The target was the flagellar protein FliL from Desulfovibrionaceae.

Target sequence: MRRVALPLLAVFWLACWGLAGQALAQGEPVARGGVVTYPSFEVNVDDNGGLGRLRLGFEVLFTDELGAKAAATLQVRESILLFLRGKTAAELLAPKGRDRLRAELLAHINTAIGSPKAVKLFYLDYIVVKGTP

Starting minibinder sequence: SESPEELAVRLAKAINKKLEKNTGLSPAFNDESPIVEIDKDEFTVWFDKASVFEDYVNLLEENKIPFEVDEEELSFTIKDKKSFERFVEIVEQ

All structures and outcomes described here were computed, and none was measured in an experiment.

The first candidate carried A8E + E37I. A8, in the binder's first helix, rested on the target's I127, while E37, in its first strand, lay against the target's L93 and K130. This candidate was expected to be a much weaker binder than the starting design. Both new residues kept those partners, but the binder's S33 lost its hydrogen bond to the target's L124 backbone. A charge beside the hydrophobic I127 may have been costly.

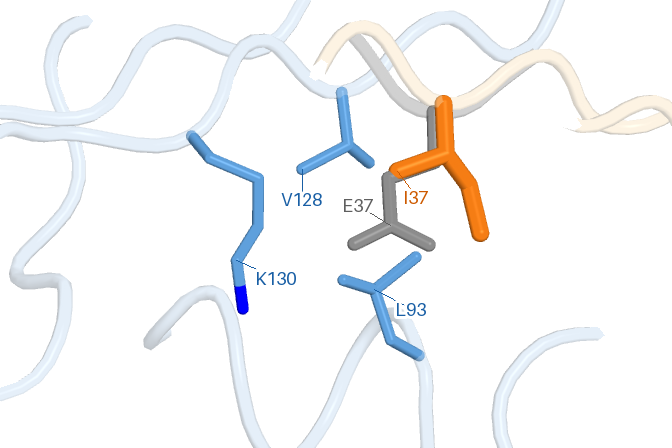
E37I beside the target's L93, V128 and K130, with the old side chain gray, the new one orange and target residues blue. The close-ups each come from a single predicted structure, whose polar contacts are dashed; the discussion ignores those that don't recur across predictions.

In P27K + F29G + E37P, the binder loop residues P27 and F29 had only grazed the target's F122, and E37 had met L93 and K130. The result was expected to bind more weakly. The loop contacts stayed marginal, and P37 no longer reached K130. Proline, which lacks a backbone NH, may have suited the strand poorly.

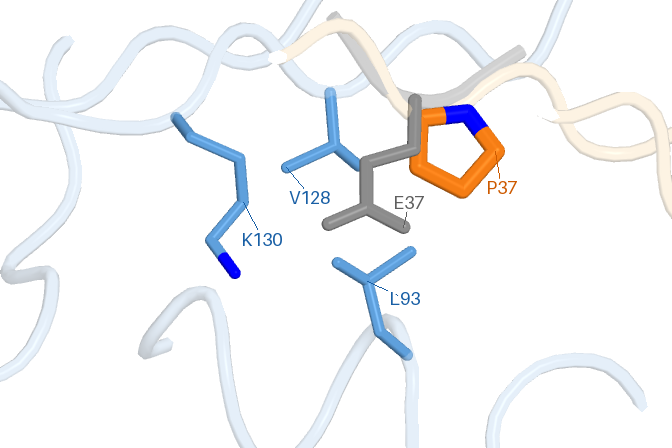
E37P with the target's L93, V128 and K130.

A8Y + P34Y replaced the alanine on the target's I127 and a loop proline that brushed its R98 and Y126. A far weaker binder was predicted. Y8 stayed on I127 and Y34 hydrogen-bonded to the target's L124 backbone, but the binder's A12, D31 and S33 lost contacts with D125, R102 and R98, respectively. The bulky rings probably disturbed the surrounding fit.

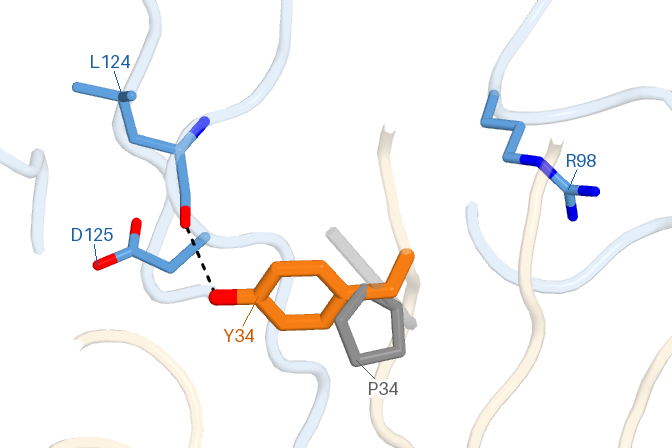
P34Y with the target's R98, L124 and D125.

A8W + P27E again altered the alanine facing the target's I127, along with the proline near its F122. Expected binding fell sharply. The complex could not be placed reliably, so crowding by tryptophan remained only a possible explanation.

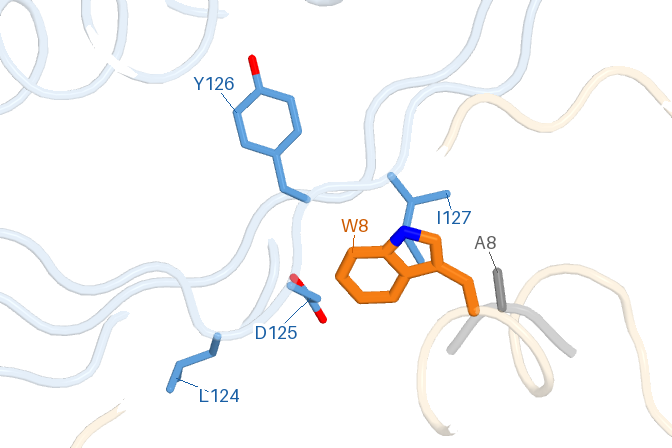
A8W with the target's L124 to I127.

Next came V9E + V36G. The binder's helical V9 had leaned on the target's R55 and I127, and its V36 had paired, backbone to backbone, with Y126 and V128. The candidate was expected to be a much weaker binder. E9 formed a salt bridge with R55 but gave up I127 and approached the target's like-charged D125. G36 kept the pairing, although flexible glycine may have destabilized the strand.

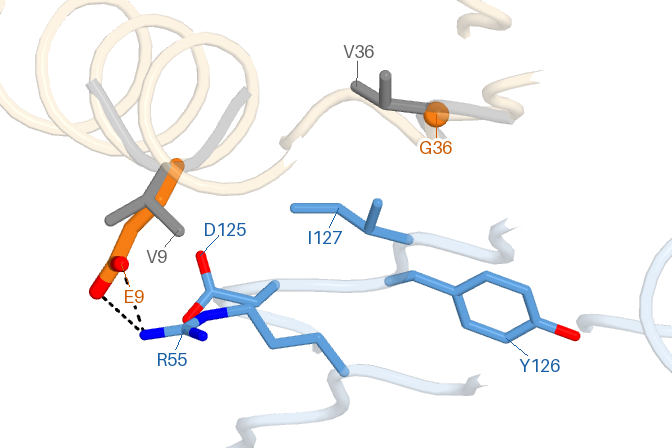
V9E + V36G with the target's R55, D125, Y126 and I127, the old binder superposed on the new pose.

A28V + D31N + I38M changed a loop alanine on the target's F122, an aspartate salt-bridged to R98 and R102, and a strand isoleucine that touched V129 and paired with the V128 and K130 backbone. Much weaker binding was expected. V28 additionally reached the target's L61 and M38 kept its contacts, but neutral N31 lost the salt bridges, a plausible part of the cost.

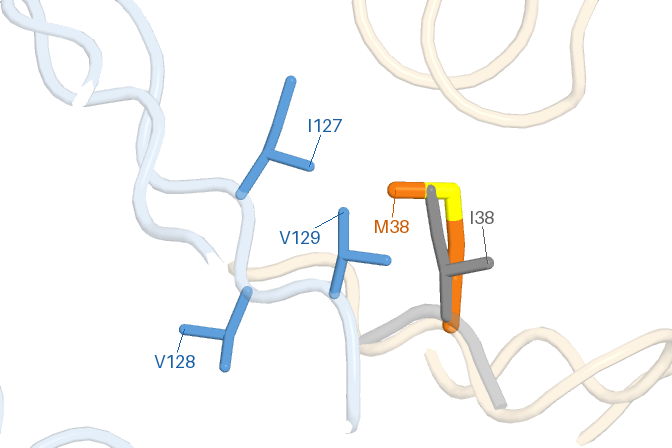
I38M with the target's I127, V128 and V129.

A8M + D31Y + I38F revisited the binder residues facing the target's I127, its R98 and R102, and its V129, respectively. This too was expected to be a weaker binder. M8 extended to V129, but F38 left it and Y31 abandoned the arginines. New salt bridges from the binder's E37 and D39 to the target's K130 apparently did not compensate.

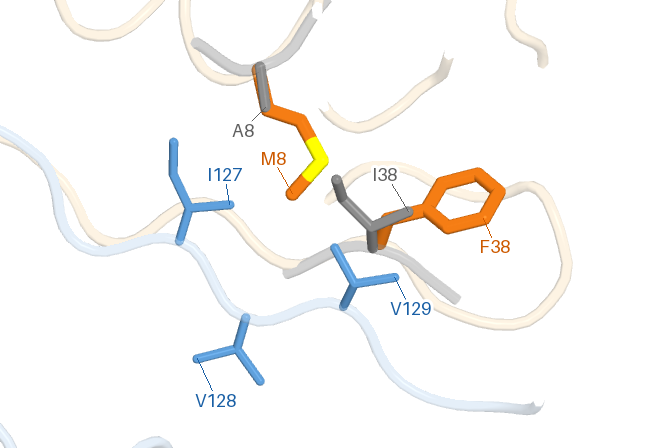
I38F + A8M with the target's I127, V128 and V129.

In A28L + P34E + V36A, the old residues had sat on the target's F122, skimmed R98 and Y126, and paired with Y126 and V128, respectively. The prediction was for a far weaker binder. L28 spread onto the target's V35, L61 and K120, E34 found no stable partner, and A36 stayed paired. The binder shifted and lost contacts with D125, R98 and R102, perhaps to accommodate the leucine.

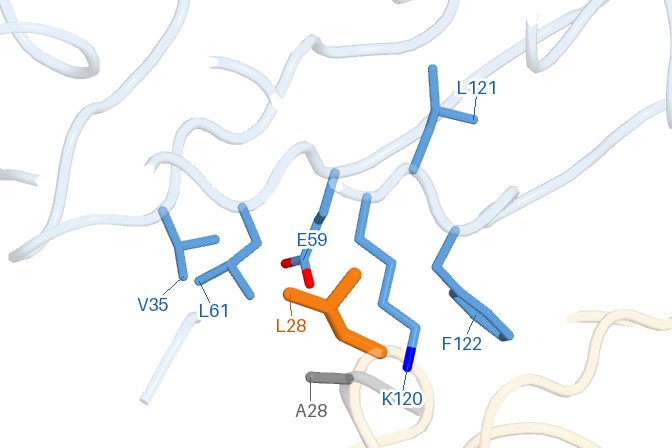
A28L with the target's V35, L61, K120 and F122.

V9D + D31W + D48W removed the valine on the target's R55 and I127 and two loop aspartates, both salt-bridged to R98 and D31 also to R102. Binding was expected to weaken. D9 bridged to R55 but lay near the target's D125, W31 had no consistent partner, and W48 lay against R98 and Y123. Although the binder's E32 picked up R102, removing negative charge near these arginines probably hurt.

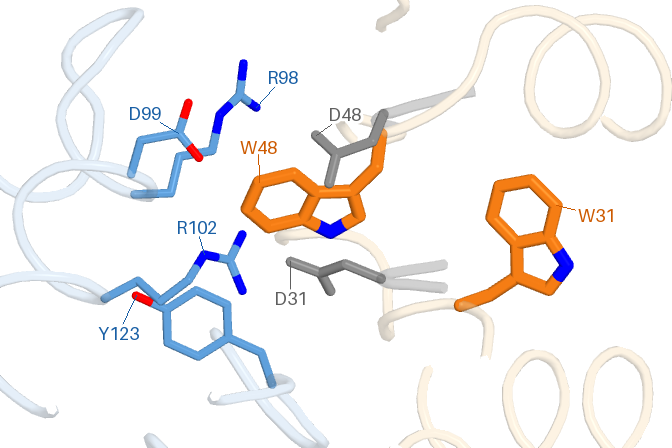
D48W + D31W with the target's R98, R102 and Y123.

A8D + A28V + F29R altered the alanines on the target's I127 and F122, plus the phenylalanine that grazed F122. A much weaker binder was expected. No dependable arrangement emerged, leaving no contacts to explain the decline.

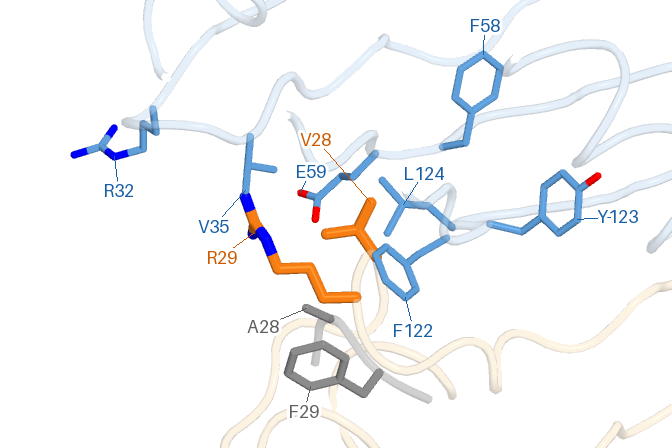
A28V + F29R near the target's V35, E59 and F122, the variant superposed on the earlier design's pose.

With A28I + I38Q, the swaps fell on the alanine against the target's F122 and the strand isoleucine against V129. This candidate was expected to bind far more weakly, and the starting sequence remained the best design so far. I28 gained contacts with the target's E59, V60, L61 and K120, while Q38 stayed paired but lost V129. Trading that hydrophobic contact for a polar side chain may have contributed, as may the added bulk in the loop.

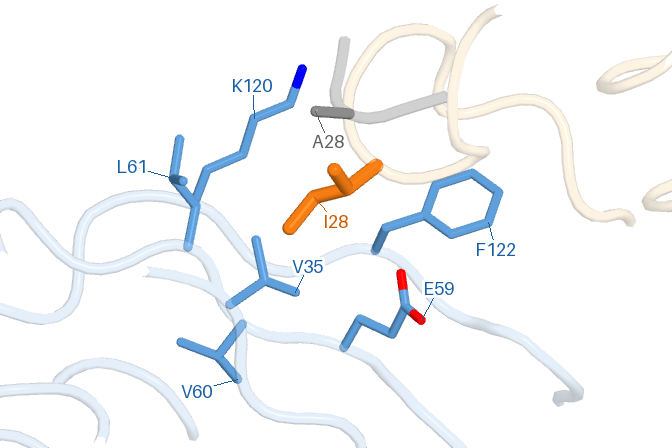
A28I with the target's E59, V60, L61, K120 and F122.

A12I + V36I enlarged a helix residue lying on the target's D125 and the strand residue paired with Y126 and V128. The candidate was expected to be a stronger binder, and both swaps were carried forward into the new best design so far. I12 now reached the target's I127 as well, and I36 preserved the pairing. The extra hydrophobic contact was a likely benefit, and isoleucine suits a strand, but neither swap was tested alone.

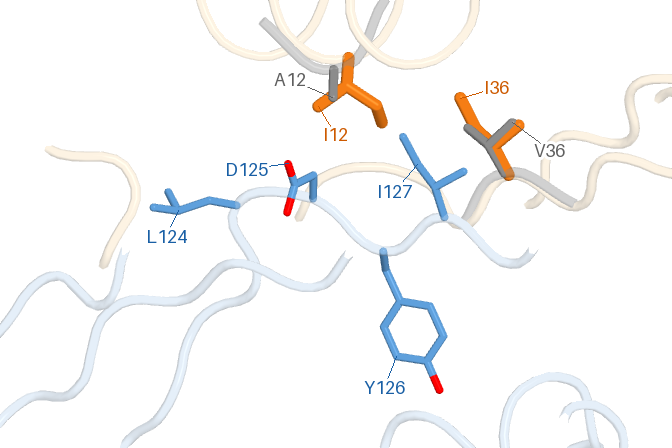
V36I + A12I with the target's L124 to I127.

On this new background, F29R + N30R replaced two loop residues at the fringe of the target's F122. Expected binding was essentially unchanged, and the swaps were not kept. R29 made only glancing contacts and R30 no lasting ones, suggesting that these positions contributed little and that F29R had not driven the earlier decline.

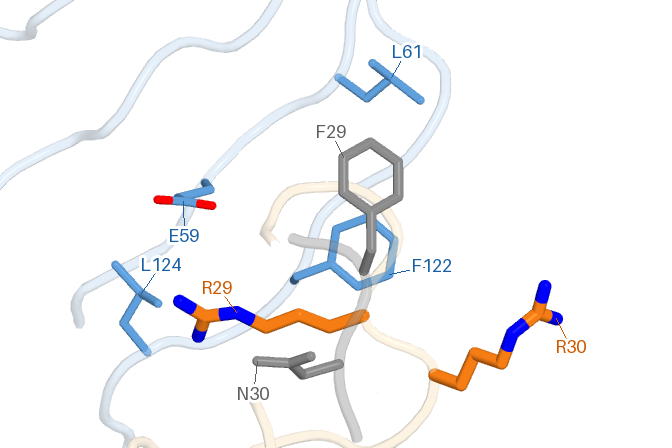
F29R + N30R with the target's E59, L61, F122 and L124.

S33A + D48S exchanged a loop serine hydrogen-bonded to the target's L124 backbone and the aspartate salt-bridged to R98. The candidate was expected to bind about as well as the best design so far, which was retained. A33 settled against L124 and S48 hydrogen-bonded to R98, so each new contact may have offset the one it replaced.

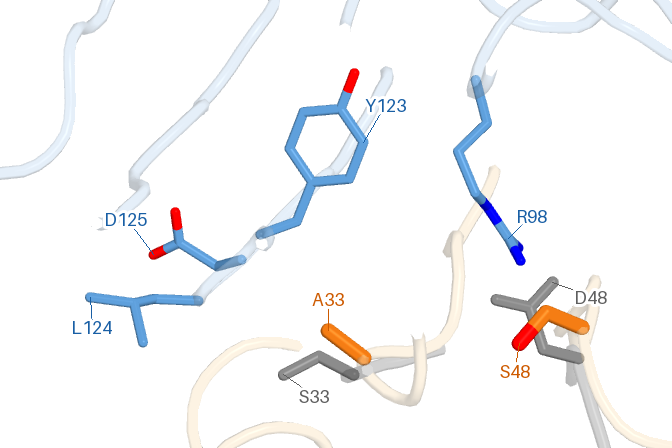
S33A + D48S with the target's R98, Y123, L124 and D125.

A8V + N30I changed the alanine on the target's I127 and the asparagine that skimmed F122. A weaker binder was expected. V8 and I30 kept the same partners, so the contacts did not explain the loss, though every candidate that enlarged position 8 had fared worse.

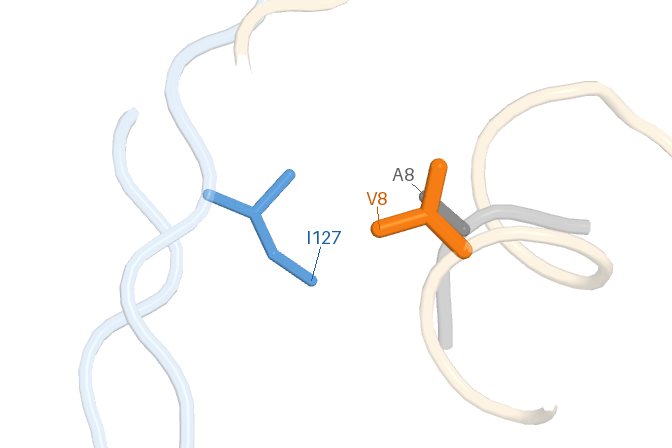
A8V with the target's I127.

In N16L + E32D + S33A, the binder's helical N16 and loop S33 had both hydrogen-bonded to the target's L124 backbone, and E32 had formed a salt bridge with R102. This candidate was expected to be a stronger binder, and all its swaps were kept. L16 and A33 both nestled against L124, and A33 made backbone hydrogen bonds with the target's R98 and Y123. The shorter D32 retained R102, touched R98 and Y123, and hydrogen-bonded to the Y123 backbone, while I12 left D125. A closer loop and hydrophobic cover for L124 probably helped. S33A had been neutral alongside D48S, so it may have needed its new companions.

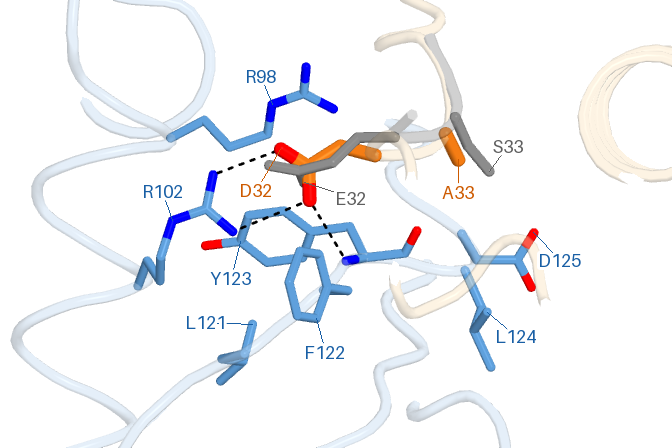
E32D + S33A with the target's R98, R102, Y123 and L124.

The best design overall thus carried A12I + N16L + E32D + A33 in place of S33 + V36I, and was expected to be a stronger binder than the starting design, with a confidently modelled interface.

Final sequence: SESPEELAVRLIKAILKKLEKNTGLSPAFNDDAPIIEIDKDEFTVWFDKASVFEDYVNLLEENKIPFEVDEEELSFTIKDKKSFERFVEIVEQ

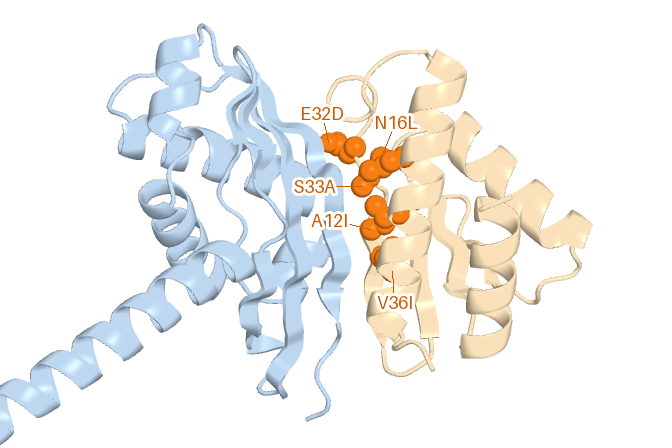
The final complex, with the target pale blue, the binder pale orange and the side chains that differ from the start as orange spheres.

The predictions favored a binder strand paired with the target's Y126, V128 and K130, with isoleucine at binder positions 36 and 38, and with E37 and W46 resting on the target's L93. On the binder's helix, they favored a small A8 and a larger I12 against the target's I127, V9 against R55, and L16 against L124, with E5 salt-bridged to R53. In the binder's loops, they favored small residues at 28 and 33 and acidic ones near the target's R98 and R102, notably D32, although serine was tolerated at 48.

Candidates fared worse when they enlarged binder positions 8 or 28, put an acid at 9, or replaced D31, P34, E37 or I38, as they did with glycine or alanine at 36. Because swaps always came in combination, these preferences were inferred from patterns across candidates.